# An antibody against a helix-hairpin-helix protein, one mutation at a time

The starting design is an antibody Fv whose loops lie across a helix-hairpin-helix domain-containing protein from the Terrabacteria group.

Target sequence: MALPEQLPPPPQEDRVLDPRVNINTASAELLVTLPGIGPVLAERIIAYREEHGHFTALEDLLQVSGIGEKKLAALEDFIRVE

Starting design: VH: QVQLQESGPGLVKPSETLSLTCTVSGGSVSTDGYYPGWIRQPPGKGLEWIGSILSEGLTLYNPSLKSRVTISVDTSKNQFSLKMNSMTAADTAVYYCARLRIWFDEDDDSKISRFFDYWGQGTLVTVSS VL: QSALTQPPSVSGAPGQRVAISCTGSSANIGDWNAVHWYQQLPRTAPKLLIYGNSNRASGVPDRFSGSQSGTSASLVITGLQPEDEADYFCQSVDYRTRSAVFGTGTKVTVL

Predicted starting complex, target first:
């Protein structure tokens, strides 16, 4: 029995209106898009997650040298841990 | 030397969608630290950032425009595009494509430095019935 | 999120010094933001002049200089030349929205 005609594929939803940066997978190039995060801190974030495993909470960023409470507060709306 | 050139219609009817393309030559549409951007300038007025595409598809839009703007990249054609829905007379402007550079001072890399180092010549878009 | 504030116009005679201020909030000019400057000659696209507060773009004469202090930045033109008659715009990134934000623009008139 032949199947009915196929529906067209759904439109591709590739734009992220408010994309948060996944701190566990982001490249250094993406990390430097964050407030207060330059190349030095980006490499420290990567080194931390490679040594200690993935971040499980945003507050774990405080363990990265150079990230204090003020920087974490500026980052919170732009990052995720997944 | 990188060159950028806007193309698209110069006249758009109210409520319709603007579609512009920027063709990049003498360089890549996206490389480390250099990214697509769109800026507009109403006649006799200042510059307004529309949006940019950054690393890993991170797309940032001017909050006042983001509900009706889409920016996309076609790396195979070395082009990037702007679509803006629901055009009105207030959207009449010269539209520029530009290359965004992300730069850091070696002595203080905590400061955000994103600027537009190459600009297209601009294309006037008029919204009129 | 408002534009960065610049004076609408400044003027000077050839050879004189002019300064253009650019004032923002702590979110868009401060400890985490650098200021960039563009020159726009009549009926042309803007051209990068200064980036990272004080670095001249390639080919920009050393009579152009930039600085940032607090929530303000300044572009200084010394030895003013007739060809410097143009519009000048500052620009930064607002760290709360990550938006590029331009100044209101300053017309420099050479008398």
């Amino acid at each position: 029995m032949a199947l009915p005609e196929q529906l067209p594929p759904p439109p591709q939803e590739d734009r992220v209106l408010d994309p948060r940066v996944n701190i566990n997978t982001a490249s250094a190039e993406l990390l430097v898009t964050l407030p207060g995060i330059g190349p030095v801190l980006a490499e420290r974030i990567i080194a931390y997650r490679e040594e200690h495993g993935h971040f499980t909470a945003l507050e774990d960023l405080l363990q990265v040298s150079g990230i204090g409470e003020k920087k974490l507060a500026a980052l919170e709306d732009f990052i995720r841990v997944e | 030397q990188v060159q950028l050139q806007e193309s698209g219609p110069g006249l758009v009817k109210p409520s319709e969608t603007l579609s512009l393309t920027c063709t990049v030559s003498g360089g890549s549409v996206s490389t480390d630290g250099y990214y697509p951007g769109w800026i507009r300038q109403p006649p006799g007025k200042g510059l307004e950032w529309i949006g940019s595409i950054l690393s890993e598809g991170l797309t940032l839009y001017n909050p006042s425009l983001k509900s009706r703007v889409t920016i996309s990249v076609d790396t195979s054609k070395n082009q990037f595009s702007l679509k803006m829905n629901s055009m009105t007379a207030a959207d009449t402007a010269v539209y520029y494509c530009a290359r965004l550079r992300i730069w850091f001072d070696e002595d203080d890399d905590s400061k955000i430095s994103r600027f537009f180092d190459y600009w297209g010549q601009g294309t006037l878009v008029t919204v009129s019935s | 999120q408002s534009a960065l504030t610049q004076p609408p116009s400044v003027s000077g005679a050839p050879g004189q010094r002019v300064a253009i201020s650019c004032t923002g909030s702590s979110a868009n000019i401060g400890d985490w933001n650098a200021v960039h400057w563009y020159q726009q000659l009549p009926r042309t696209a803007p051209k990068l002049l200064i980036y990272g507060n004080s670095n001249r773009a390639s080919g920009v004469p050393d009579r152009f200089s930039g600085s940032q202090s607090g929530t303000s930045a300044s572009l200084v033109i010394t030895g003013l030349q007739p060809e410097d008659e143009a519009d000048y715009f500052c620009q930064s990134v607002d760290y709360r929205t990550r938006s590029a934000v331009f100044g209101t623009g300053t017309k420099v008139t050479v008398l």

Antibody residues carry H: for the heavy chain or L: for the light, and target residues have no prefix. Numbering runs sequentially along each chain, following no antibody scheme.

CDR-H2 sits against the target helix bearing E29, L30 and T33, while CDR-H3 reaches the point where a glycine-rich loop enters another helix at P39. From the light chain, L:W32 rests on K70, K71 and A74, L:Y95 on P35, and L:R98 on F78. Every structure and binding effect here is computed, not measured.

## 1. H:D109Y

Gain, loss or no change from H:D109Y? A large loss in predicted binding. In CDR-H3, the aspartate lies against G38, P39 and V40 and hydrogen-bonds to the V40 backbone. The tyrosine variant cannot be placed reliably, so we can only infer that the ring is too bulky for this spot.

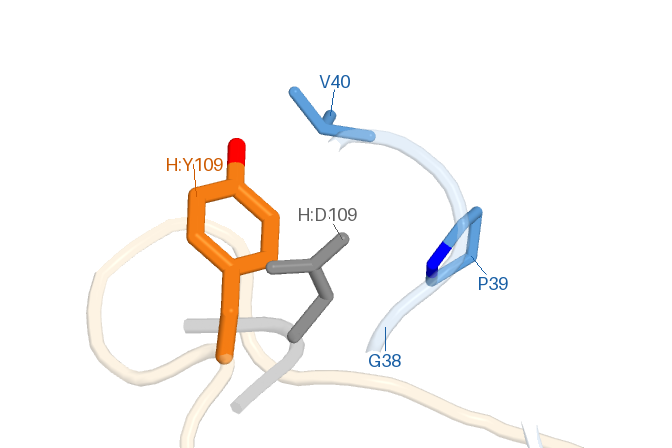
H:D109Y beside G38, P39 and V40, with the old side chain gray, the new one orange and target residues blue. Here and below, any dashes link polar atoms that lie close in one sampled model; only those that persist from model to model count as bonds in the text.

## 2. H:E56S

If H:E56S were the only difference from the parent sequence, would binding remain the same? Yes, it is predicted to stay about level. This CDR-H2 glutamate hydrogen-bonds to S27 and leans on L30. Serine bonds to E29 instead, and the antibody shifts, making some contacts and breaking others. One polar arrangement seems able to replace another, and the parent sequence stands.

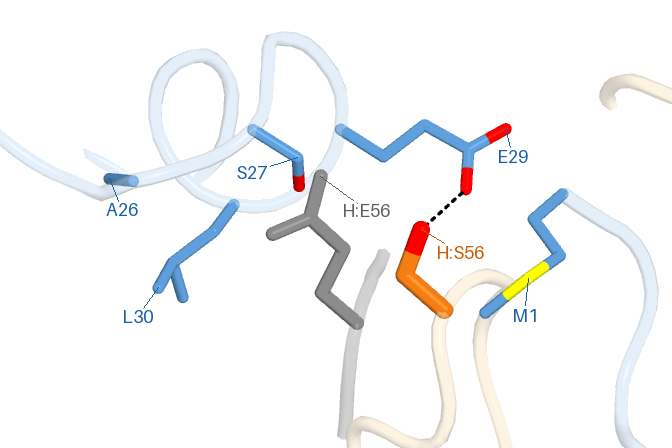
H:E56S with A26, S27, E29 and L30.

## 3. H:S55G

Does H:S55G raise, lower or preserve binding? It roughly preserves predicted binding. The CDR-H2 serine touches E29 and hydrogen-bonds to it, whereas glycine only grazes E29 and L30. Elsewhere, L:W32 gains contact with G36. The serine's bond appears to be worth little, but glycine offers no advantage and is not kept.

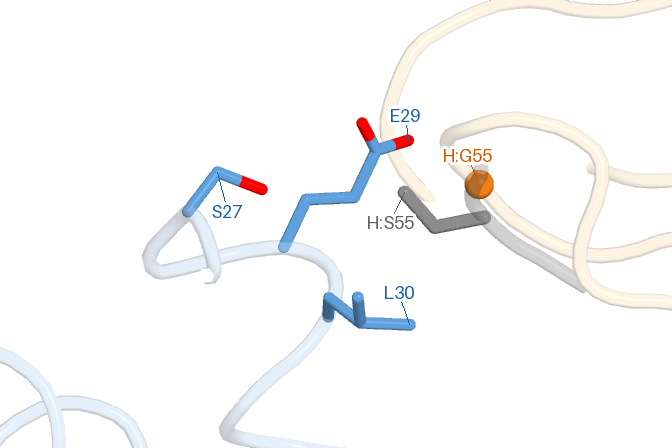
H:S55G near S27, E29 and L30.

## 4. H:D109G

Should we expect a gain, a loss or no change from H:D109G? Essentially no predicted change. Glycine gives up the contacts with P39 and V40 and merely brushes G38. As the antibody resettles, H:S110 forms a backbone hydrogen bond with G36, which may compensate. Aspartate stays, though removing its side chain is evidently easier than fitting a tyrosine here.

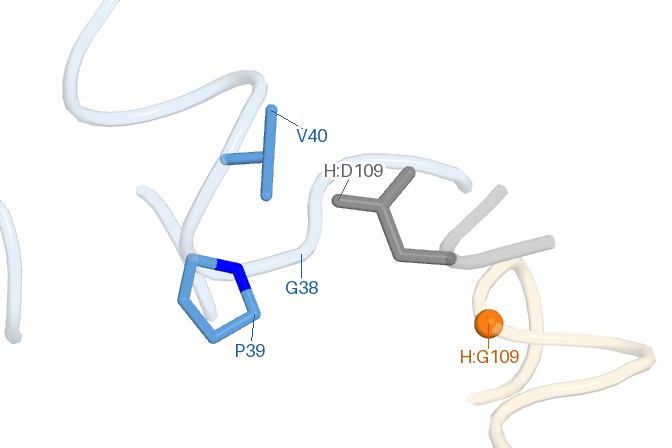
H:D109G beside G38, P39 and V40.

## 5. H:I112L

With H:I112L as the only mutation, would binding stay the same? Yes, or nearly so, in the prediction. Isoleucine in CDR-H3 hardly reaches P35, while its isomer leucine rests against it. Rearranging the same hydrophobic bulk adds contact without apparent benefit, so the parent sequence is unchanged.

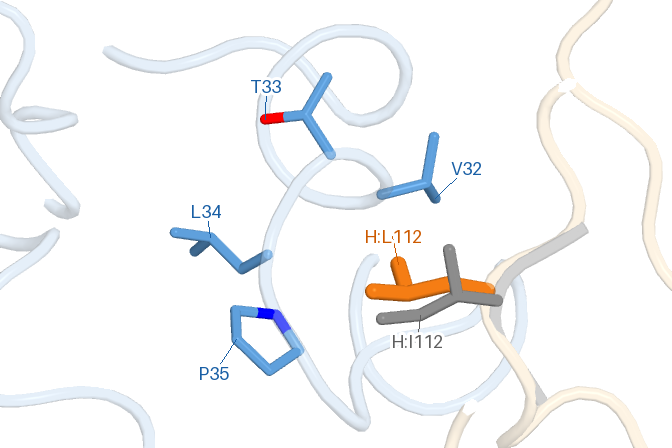
H:I112L with V32, T33, L34 and P35.

## 6. L:R98H

Will L:R98H strengthen, weaken or preserve binding? It weakens predicted binding. The CDR-L3 arginine hydrogen-bonds to the P19 backbone and lies against F78, linking two loop regions of the target. The histidine variant yields no trustworthy structure. A short ring plausibly cannot reproduce the work of a long, flexible side chain.

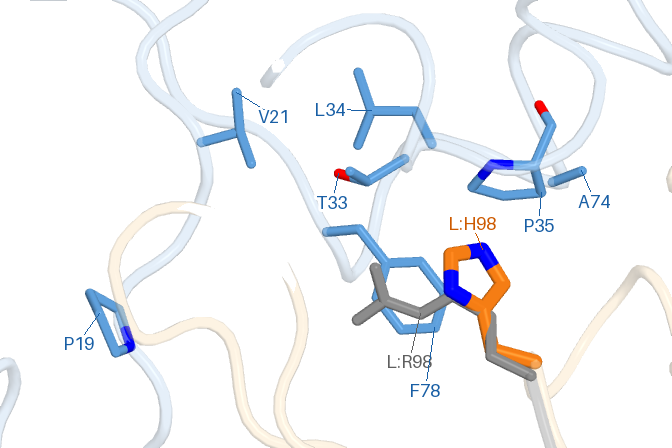
L:R98H among target residues including P19, T33 and F78.

## 7. H:S110D

Is H:S110D a gain, a loss or neither? A predicted gain. This CDR-H3 serine only skims G36 and K71. Aspartate forms a salt bridge with K71 and settles against G36, sharing a backbone hydrogen bond with it. The antibody also shifts, adding light-chain contacts with P35, G36 and F78 while loosening the hold of H:E56 on S27 and L30. Pairing an acid with the target's lysine is the likeliest explanation, and this variant becomes the parent sequence.

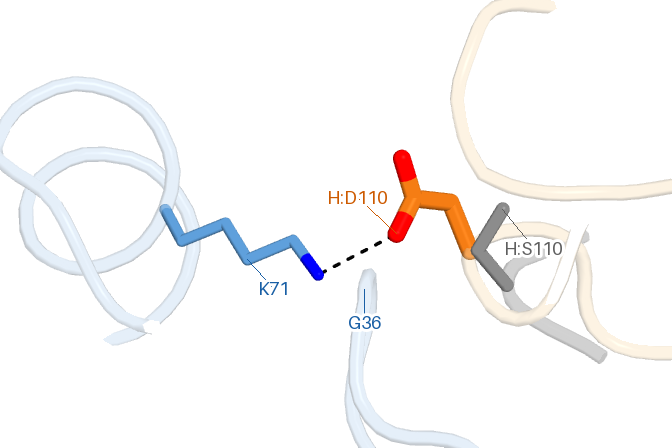
H:S110D with G36 and K71.

## 8. H:D109K

If only H:D109K separated a variant from this new parent sequence, would binding hold steady? No, it is predicted to fall. The aspartate now rests on G38, and with lysine no dependable arrangement emerges. Since glycine is tolerated in the starting design, losing the acid is probably not the whole cause. Lysine's length, or its positive charge near the start of a helix, may be unwelcome.

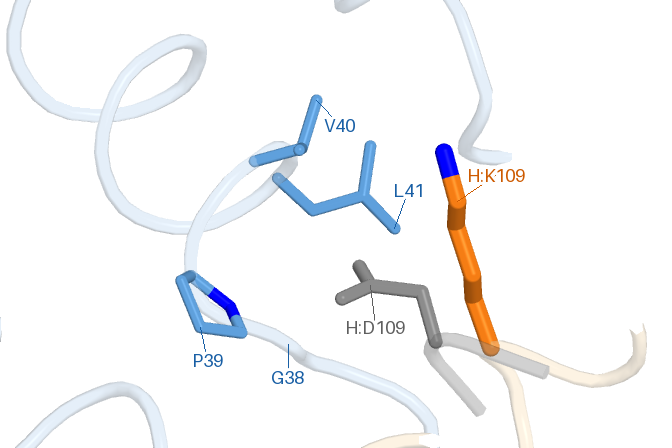
H:D109K beside G38, P39, V40 and L41.

## 9. H:I112T

Does H:I112T raise binding, lower it or leave it alone? It raises predicted binding. Isoleucine lightly touches the stretch from V32 to P35, and threonine is just as light on V32, L34 and G36 to G38. The antibody moves, however: H:E56 regains its bonds to S27 and H:S55 meets L30, while the H:D110 bond to G36 and a salt bridge from L:D31 to K70 disappear. A smaller, more polar residue may let the loops seat better. The mutation is carried forward.

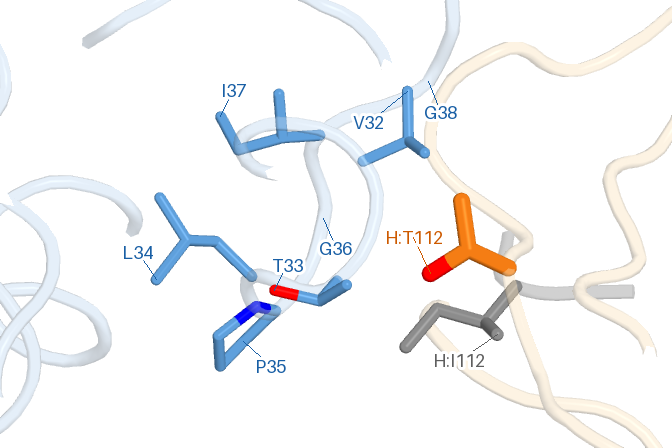
H:I112T along the target from V32 to G38.

## 10. L:R96F

Gain, loss or no change from L:R96F? A large predicted loss. The CDR-L3 arginine scarcely touches F78. Phenylalanine finds P8 near the target's N-terminus, and in the altered complex L:W32 loses G36, K70 and K71. The new hydrophobic contact seems to come at the expense of a more valuable patch.

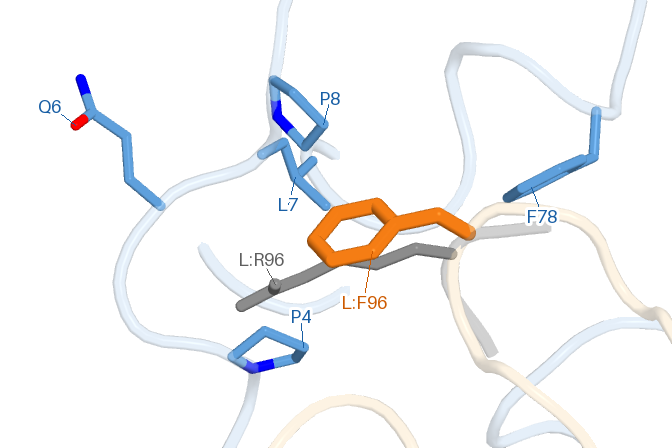
L:R96F with P4, Q6, L7, P8 and F78, the old binder superimposed on the new pose.

## 11. H:E56K

Would binding be the same with H:E56K alone? No, it is predicted to drop sharply. Glutamate's bonds to S27 and its contact with L30 vanish, and lysine finds no lasting partner. Neighbouring H:L54, H:S55 and H:L58 lose contacts too. Given that serine is tolerated earlier, the long, positive side chain is the probable cause of the disruption across CDR-H2.

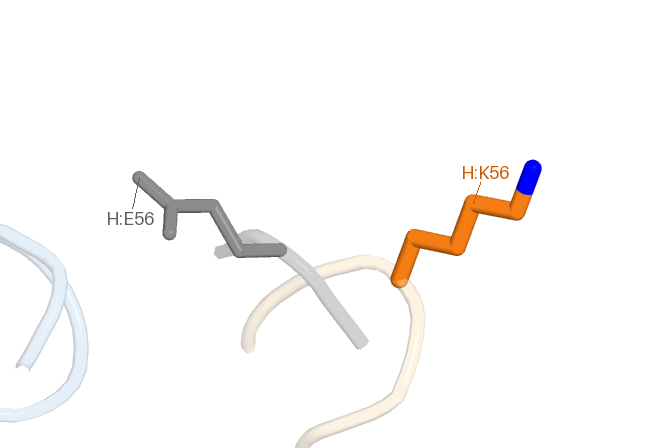
H:E56K, with the old binder superimposed on the new pose.

## 12. H:T59W

Does H:T59W increase, decrease or maintain binding? It decreases predicted binding. This CDR-H2 threonine has no consistent contact with the target, whereas tryptophan reaches P10 and R15. The heavy chain also picks up M1, A2 and L3, but H:S55 loses L30. Holding a probably flexible N-terminal stretch may cost more than it returns.

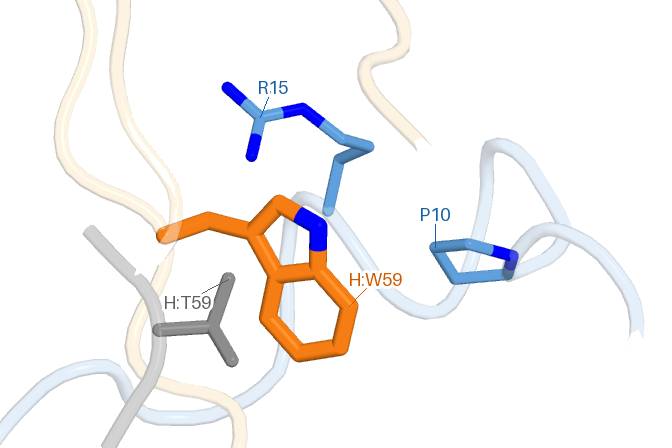
H:T59W with P10 and R15.

## 13. H:S55P

What does H:S55P bring: gain, loss or no change? A gain in predicted binding. Serine lies against E29 and L30, and proline keeps both while adding T33. The accompanying shift costs CDR-H3 a contact with V32 and a hydrogen bond to G38. The ring plausibly fits the helix face and stiffens CDR-H2, neither of which glycine could do. Proline joins the parent sequence.

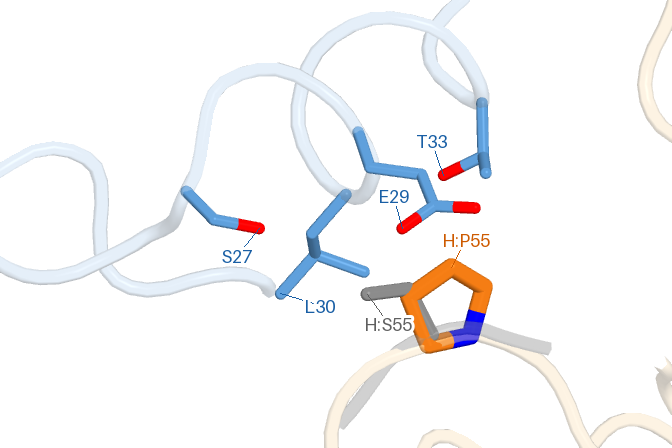
H:S55P with S27, E29, L30 and T33.

## 14. H:E56Q

If H:E56Q were the sole mutation, would binding remain as it is? Yes, the prediction is about the same. Glutamine retains glutamate's bonds to S27 and contact with L30, and it also touches A26 and bonds to the T25 backbone. Negative charge therefore seems unnecessary here, although the parent sequence keeps glutamate.

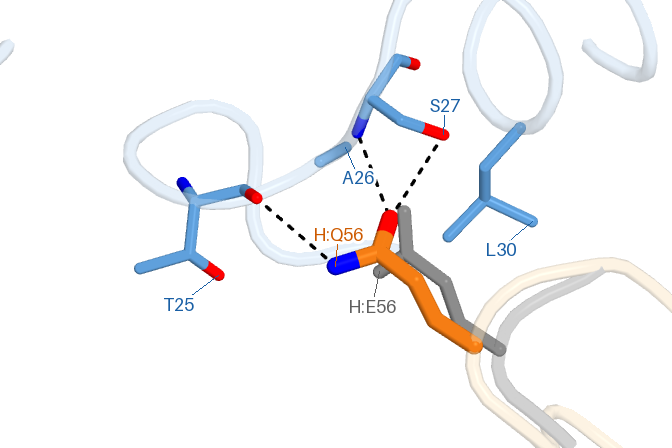
H:E56Q with T25, A26, S27 and L30.

## 15. H:T112W

Will H:T112W raise, lower or preserve binding? It lowers predicted binding greatly. Where threonine only brushes the target, tryptophan presses on L34, P35 and G36. The antibody shifts, L:W32 loses G36, and H:D32 comes close to the likewise negative E29. Alongside leucine and threonine, this suggests that a small residue here lets the rest of the interface sit best.

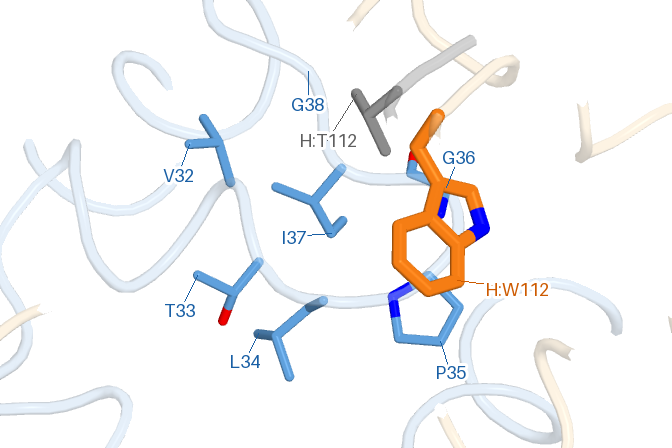
H:T112W along the target from V32 to G38.

## 16. H:F104M

Gain, loss or no change from H:F104M? No appreciable predicted change. The CDR-H3 phenylalanine rests on P39. Methionine touches both P39 and V32, and H:T112 gains a hydrogen bond to the V32 backbone. A flexible hydrophobic side chain apparently serves about as well as the ring, which stays.

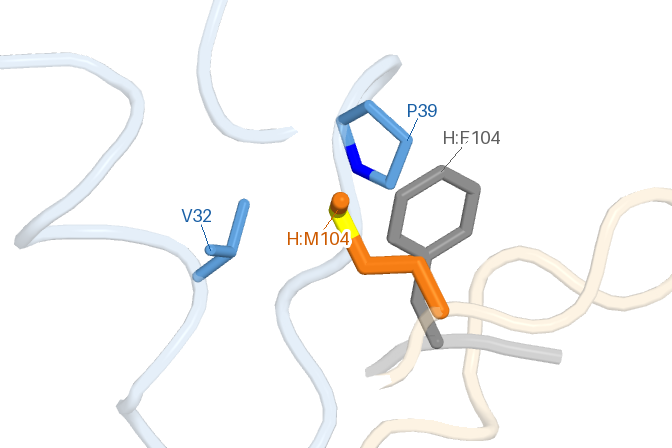
H:F104M beside V32 and P39.

## 17. L:R98Y

Would a variant differing only by L:R98Y bind like the parent sequence? No, it is predicted to bind far more weakly. Tyrosine keeps arginine's contact with F78, hydrogen-bonds to T33 and touches L34, but the bond to P19 is gone and the antibody shifts. As with histidine, arginine's reach or charge may be what is missing, and the new contacts do not make up for it.

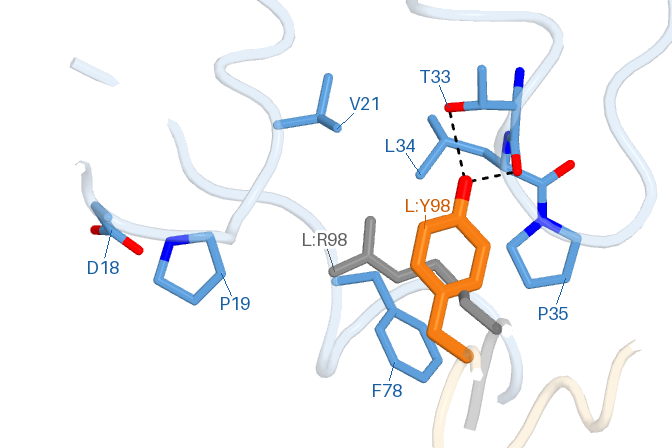
L:R98Y among target residues including P19, T33, L34 and F78.

## What does this target want from a binder?

The best design overall is variant 13, which combines H:S110D, H:I112T and H:S55P. It is predicted to bind far better than the starting design, and its interface is modelled with confidence.

Final design: VH: QVQLQESGPGLVKPSETLSLTCTVSGGSVSTDGYYPGWIRQPPGKGLEWIGSILPEGLTLYNPSLKSRVTISVDTSKNQFSLKMNSMTAADTAVYYCARLRIWFDEDDDDKTSRFFDYWGQGTLVTVSS VL: QSALTQPPSVSGAPGQRVAISCTGSSANIGDWNAVHWYQQLPRTAPKLLIYGNSNRASGVPDRFSGSQSGTSASLVITGLQPEDEADYFCQSVDYRTRSAVFGTGTKVTVL

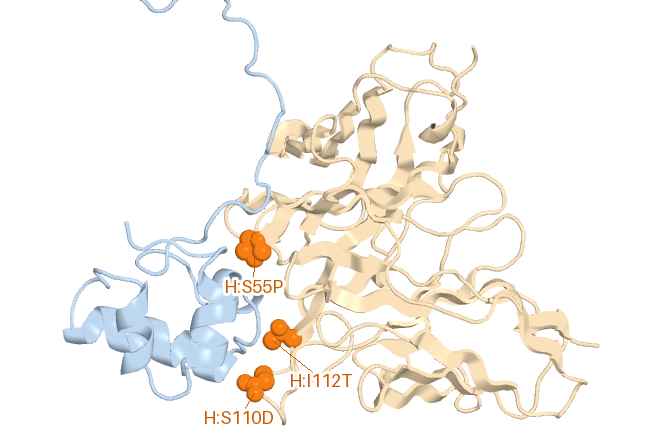
The whole final complex, with the target pale blue, the binder pale orange and side chains that differ from the start as orange spheres.

Along the helix from E29 to T33, the predictions favor a nonpolar surface made of H:L54, H:P55 and H:L58, with H:Y35 hydrogen-bonding to E29. Beside S27, H:56 suits an acidic or neutral polar residue.

In CDR-H3, they favor aspartate at H:110 facing K71, a small polar threonine at H:112, a hydrophobic side chain at H:104 against P39, and a compact residue at H:109. On the light chain, they favor keeping L:W32 against K70, K71 and A74, L:Y95 on P35, and arginine at L:98 spanning P19 and F78.

They disfavor bulk at H:109 or H:112, lysine at H:56, and the rings tried at H:59, L:96 and L:98. Several of these mutations add local contacts while weakening predicted binding, so judge each side chain by how the whole antibody sits afterward.